Student: The target is a helix-turn-helix domain-containing protein from Actinomycetes.

Target sequence: MVPALVQRLTVEQTAEAAIRHPKTILKALAAGELHGVQSKKGGRWFVRVDCLDSWLDGVPCAHQSNVRQLSRTG

Starting binder: SSEVERIFKRYFRRLVRRMGIMSPKRVRAILREVEEASDEDIIDHFRRIVRVFLRKAESRRLKRDLLRIHREFLREGLAAAARRKASS

Tutor: Every structure and outcome here is computed by prediction, with nothing measured.

Student: If R26W and H45Y go into the binder, is the complex more or less stable?

Tutor: Far less stable, by prediction. In helix 2, R26 hydrogen-bonds to the backbone of the target's A18 and rests against its L56. W26 keeps that bond and both bonds to and leans on the target's I19, but leaves L56. In helix 3, Y45 lies against the target's R20 and H21 as H45 does, adding a bond to the H21 backbone.

Elsewhere, the binder's M22 loses I19, and its E33 loses both its packing with R20 and its bond to the H21 backbone. The larger rings may displace their neighbours, though neither can be blamed alone. The starting design remains the reference, the best so far.

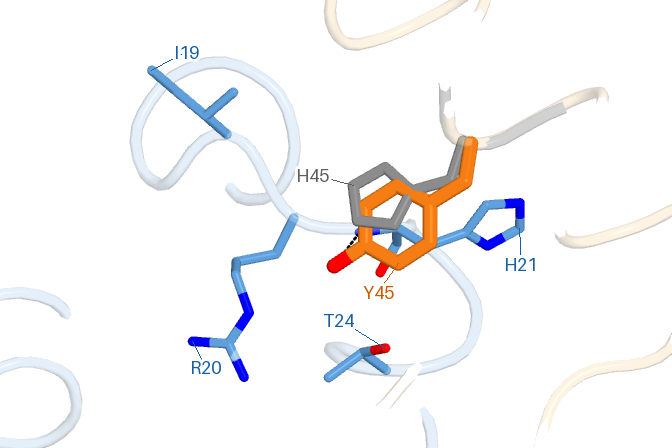
H45Y beside the target's I19, R20, H21 and T24, with the old side chain gray, the new one orange and target residues blue. Dashes in these pictures mark polar contacts in a single prediction; a bond that most other predictions lack is treated as absent in the text.

Student: How would you categorise I30Y: affinity-enhancing, affinity-reducing or affinity-neutral?

Tutor: Strongly affinity-reducing, as modelled. I30, in helix 2, sits against the target's R20, whose long carbon stem can suit a hydrophobic partner. With tyrosine, the prediction finds no reliable placement for the binder, so I can't describe new contacts. The ring may be too bulky for the space.

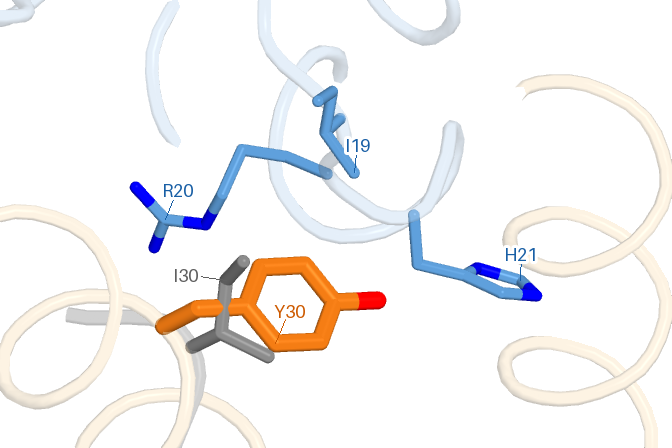
I30Y laid onto the earlier design's pose, near the target's I19, R20 and H21.

Student: How is binding affected by A29V with D41S?

Tutor: Very negatively, the prediction says. A29, in helix 2, only grazes the target's R20, while D41, in helix 3, lies against the target's K23 and forms a salt bridge with it. Valine adds bulk, and serine removes the negative charge. Either could matter, and this candidate's pose is too uncertain to separate them.

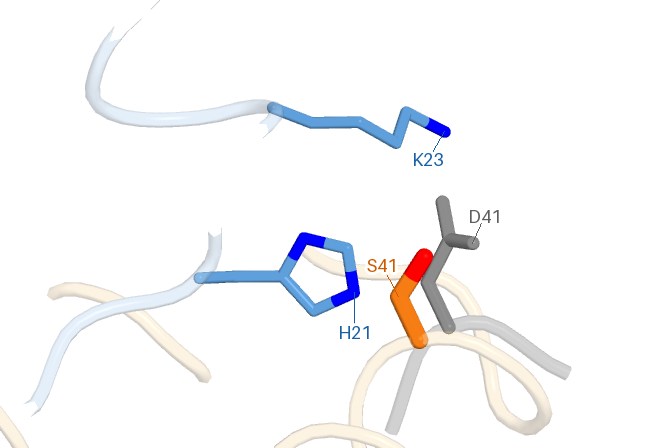
D41S with the target's H21 and K23.

Student: Would I49L leave the binder holding the target any differently from the reference?

Tutor: Yes, much more weakly, according to the model. I49, in helix 3, nestles against the target's I19, and so does L49, so the contacts don't explain the drop. Leucine branches farther from the backbone than isoleucine, and that shape may fit less well.

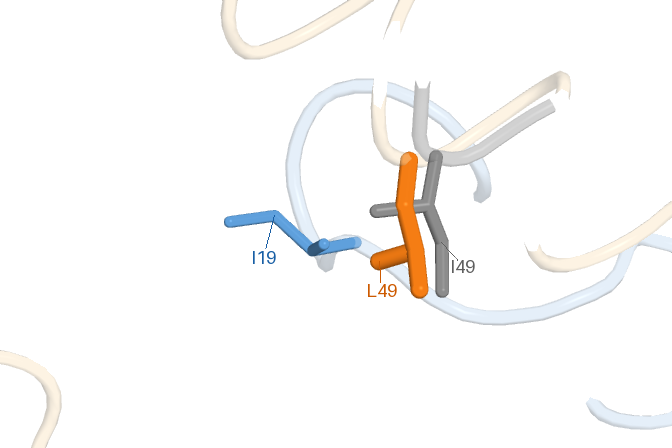
I49L next to the target's I19.

Student: Weaker or stronger: the binder with E33Q and R51E?

Tutor: Predicted to be much weaker. E33, in helix 2, makes a salt bridge with the target's R20, hydrogen-bonds to its T24 and H21 backbone, and fits against R20 and T24. R51, in helix 3, forms salt bridges with the target's E12 and E16. No dependable pose emerges for the candidate. Glutamine removes the charge facing R20, and E51 would put an acid opposite acids, so both are plausible causes.

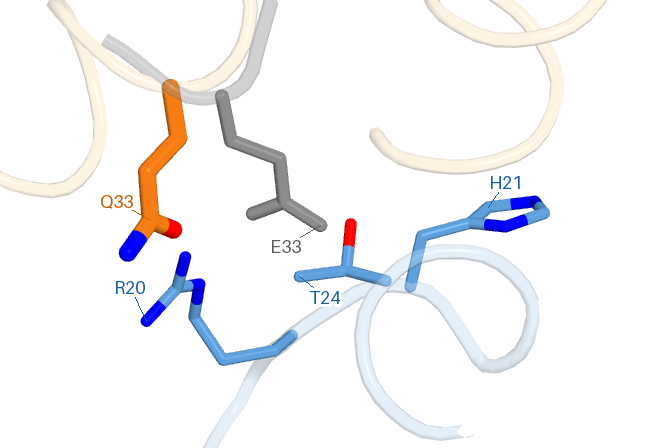
E33Q superimposed on the earlier design's pose, with the target's R20, H21 and T24.

Student: What happens to binding if we go with E33D?

Tutor: Predicted binding gets much weaker. D33 keeps the salt bridge and hydrogen bonds of E33, and also presses against the target's H21. But the binder's M22 loses the target's I19, its K25 loses a bond to the target's D57 backbone, and its D41 no longer lies against the target's K23. Aspartate is a carbon shorter, so the binder may have to shift to reach the same partners. Charge alone appears insufficient here.

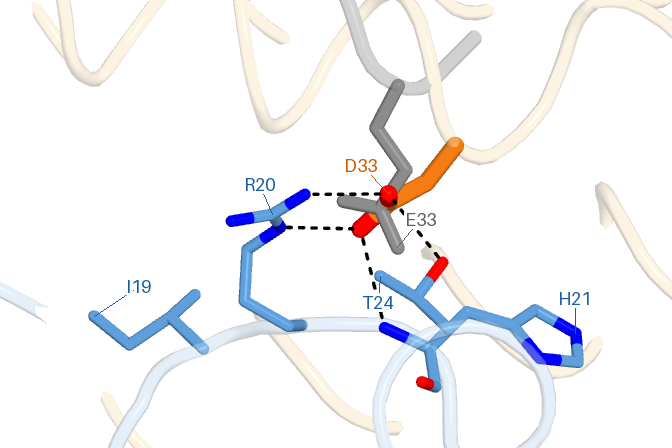
E33D among the target's I19, R20, H21 and T24.

Student: With D41Q in the binder, is the complex more or less stable?

Tutor: Much less stable, as computed. The salt bridge to the target's K23 disappears, and Q41 only brushes that lysine. This substitution comes alone, so it suggests that the charge pair matters. That also fits the earlier candidate containing D41S.

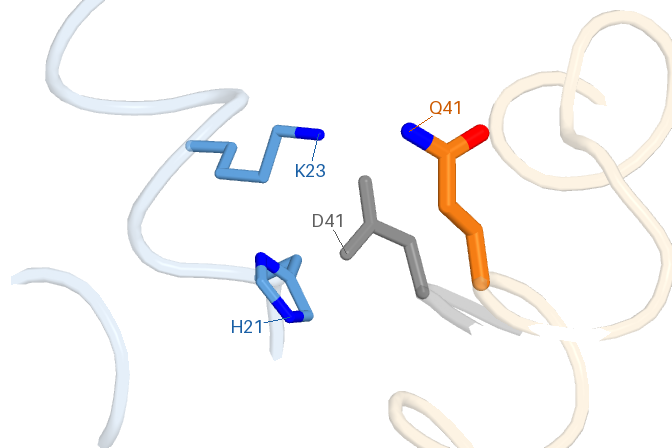
D41Q alongside the target's H21 and K23.

Student: Which affinity category fits E33K with H45Q?

Tutor: Affinity-reducing, by a wide predicted margin. K33 would bring a positive charge to the target's positive R20, and Q45 gives up the ring that lies against the target's R20 and H21. Both could disturb the same patch, but the model can't place this candidate with confidence.

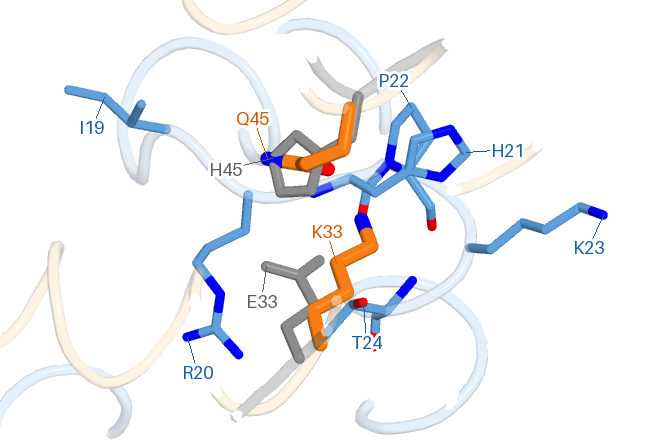
E33K and H45Q mapped onto the earlier design's pose, facing the target's I19 through T24.

Student: How do E33F and R55Y affect binding?

Tutor: Very negatively, in the model, which again leaves the pose unresolved. Phenylalanine can supply neither the charge nor the side-chain hydrogen bonds of E33. R55, in helix 3, forms a salt bridge with the target's E16, which neutral tyrosine can't do. Losing charge pairing is a likely reason, though I can't divide the effect between them.

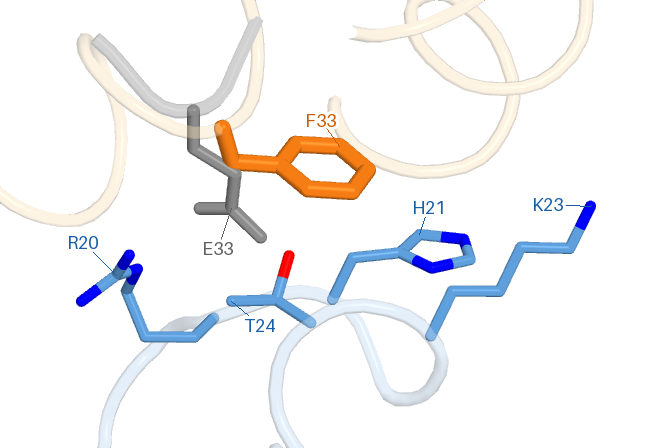
E33F overlaid on the earlier design's pose, near the target's R20, H21, K23 and T24.

Student: Would M22I with I30Y bind any differently from the reference?

Tutor: Yes, it's expected to bind far more weakly. M22, in a binder loop, rests on the target's I19, and I30 on its R20, but the candidate has no trustworthy pose. I30Y already causes a large drop alone, so this says little about isoleucine at 22.

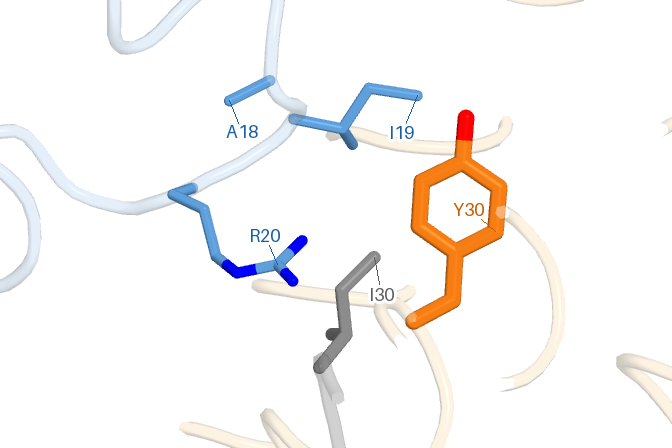
I30Y by the target's A18, I19 and R20.

Student: Is the binder weaker or stronger with E33S and R48K?

Tutor: Much weaker, by prediction. Serine is uncharged and probably too short to span the partners of E33. R48, in helix 3, makes a salt bridge with the target's E12 and leans on its P22. Lysine keeps the charge but lacks arginine's broad, flat tip. The pose is uncertain and the substitutions come together, so whether lysine would serve remains open.

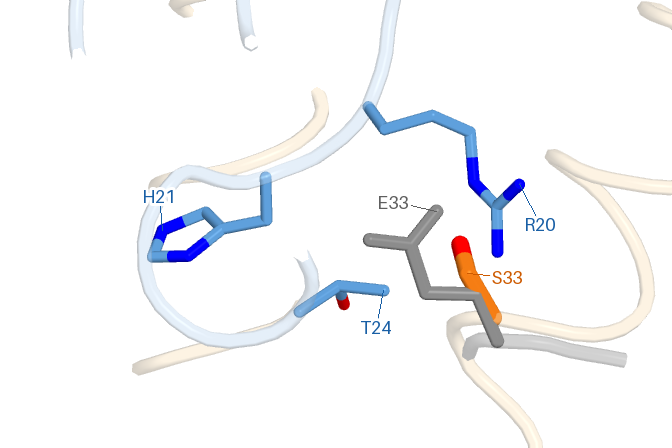
E33S set onto the earlier design's pose, with the target's R20, H21 and T24.

Student: What happens to binding with M22L?

Tutor: Predicted binding improves. M22 lies against the target's I19, whereas L22 only skims it, so the contacts don't account for the gain. Leucine stays hydrophobic and is less flexible, which might help the loop settle. M22L is carried forward, and this candidate becomes the reference.

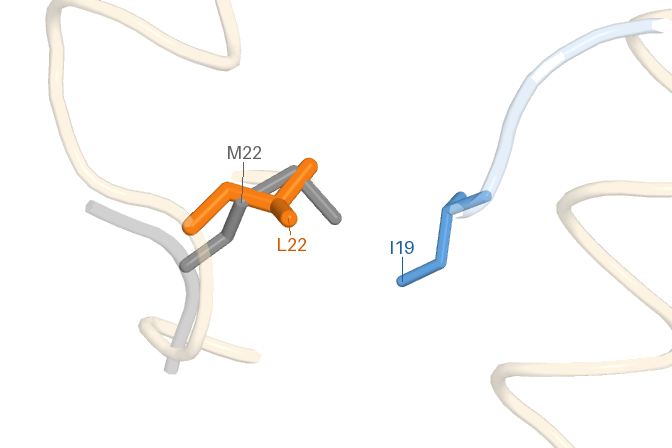
M22L close to the target's I19.

Student: If R26M and R55L go into that reference, is the complex more or less stable?

Tutor: Less stable, as modelled. M26 trades the hydrogen bond to the target's A18 backbone for contact with its I19. L55 gives up the salt bridge to the target's E16 and hardly reaches that residue. The binder's V52 also loses E16, and its F53 loses I19. Hydrophobic side chains seem a poor exchange for these arginines, though their separate effects are unknown.

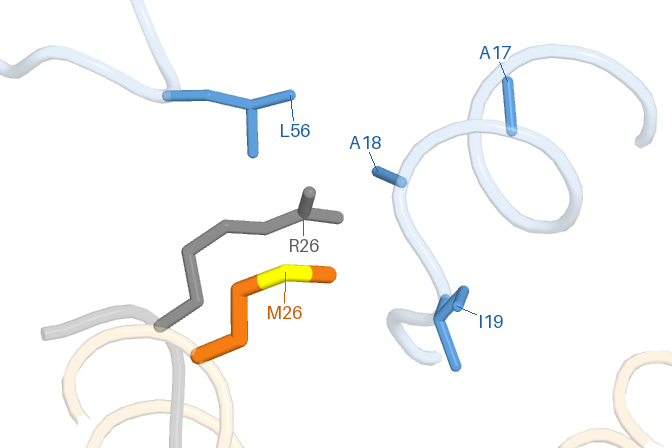
R26M with the target's A17, A18, I19 and L56.

Student: Are E36M and F53I together affinity-enhancing, affinity-reducing or affinity-neutral?

Tutor: Affinity-reducing, in the prediction. E36, in helix 2, has only a glancing contact with the target's K27, while F53, in helix 3, covers part of its I19. Neither replacement keeps a consistent contact with the target. The smaller I53 may fall short of I19, and M36 may forfeit a weak attraction to the lysine. Either or both could be responsible.

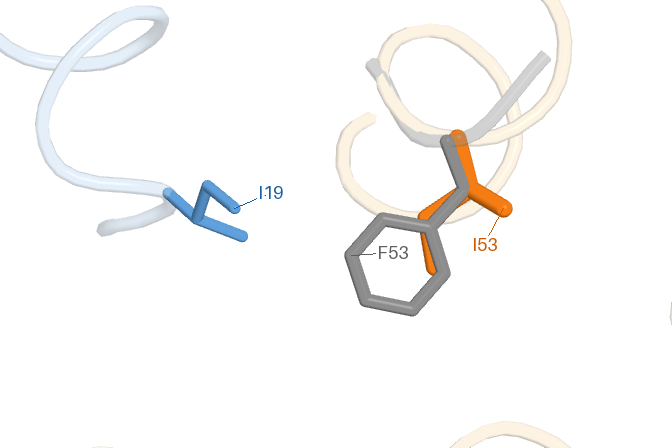
F53I and the target's I19.

Student: How is binding affected by K25R?

Tutor: It isn't, really, as far as the prediction goes. K25, in helix 2, hydrogen-bonds to the backbone of the target's D57, and R25 bonds to the backbone of neighbouring L56 instead. Both are long, positive hydrogen-bond donors, so the trade looks even. The reference keeps K25.

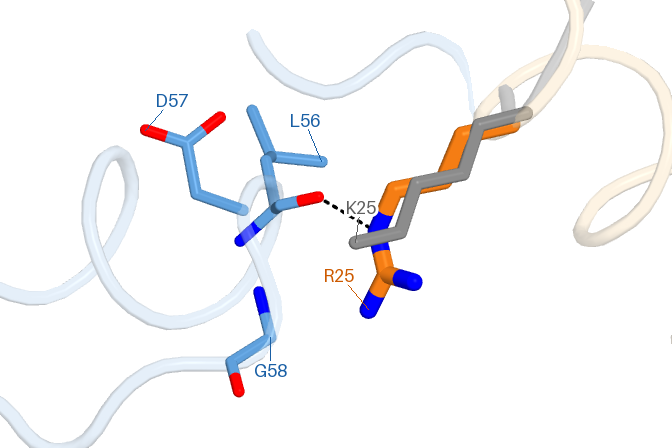
K25R near the target's L56, D57 and G58.

Student: Would A37L with I69R bind any differently from the reference?

Tutor: Yes, more strongly, by prediction. A37, in a binder loop, makes no lasting contact with the target, but L37 reaches the target's H21, and the binder's D41 now lies against H21 too. Position 69, in helix 4, has no consistent target contact as either isoleucine or arginine. Closer packing around the histidine ring is a plausible explanation, but neither substitution is tested alone. Both are carried forward.

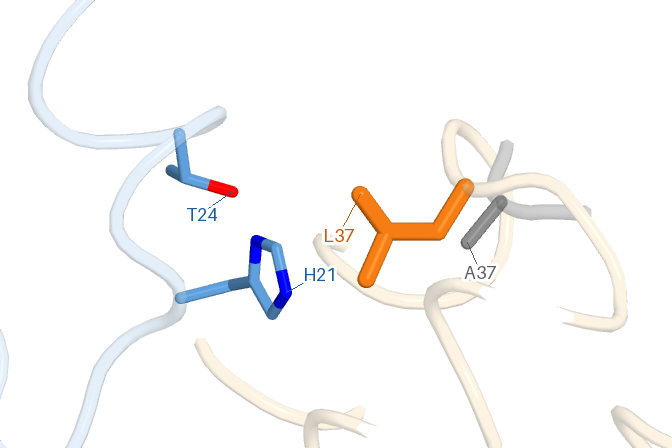
A37L beside the target's H21 and T24.

Student: Which design comes out best overall?

Tutor: The one carrying M22L, A37L and I69R. It is predicted to bind better than the start, with a confidently modelled interface.

Final binder: SSEVERIFKRYFRRLVRRMGILSPKRVRAILREVEELSDEDIIDHFRRIVRVFLRKAESRRLKRDLLRRHREFLREGLAAAARRKASS

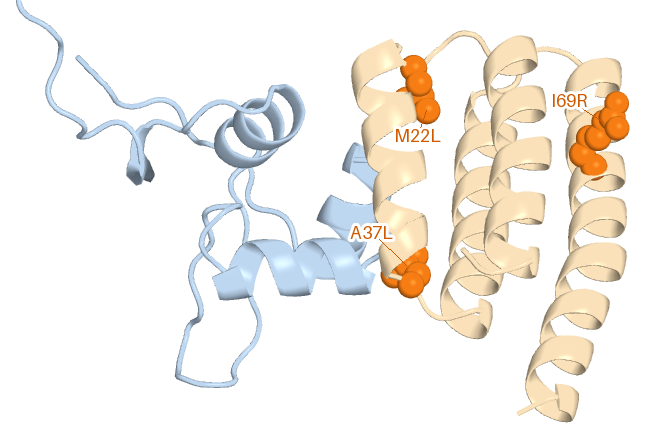
The whole final complex, with the target pale blue, the binder pale orange and side chains that differ from the start as orange spheres.

Student: So what does this target want from a binder?

Tutor: The predictions favor a close fit around the target's I19, R20 and H21 loop, flanked by complementary charges. On the binder, keep glutamate at 33 for the target's R20, H21 and T24, and aspartate at 41 for its K23. R48, R51 and R55 meet the target's acidic E12 and E16, although these arginines are only ever changed alongside other positions.

The binder's L22, I49 and V52 give the target's I19 hydrophobic partners, and its I30 and H45 lie against R20. L37, H45 and the hydrogen-bonding D44 surround the target's H21. Long donors at 25 and 26 reach the target's backbone, with lysine or arginine serving about equally at 25.

The predictions argue against tyrosine at 30, a shorter acid at 33, a neutral residue at 41 and leucine at 49. Even conservative substitutions can be costly here, so side-chain length and shape deserve as much attention as charge.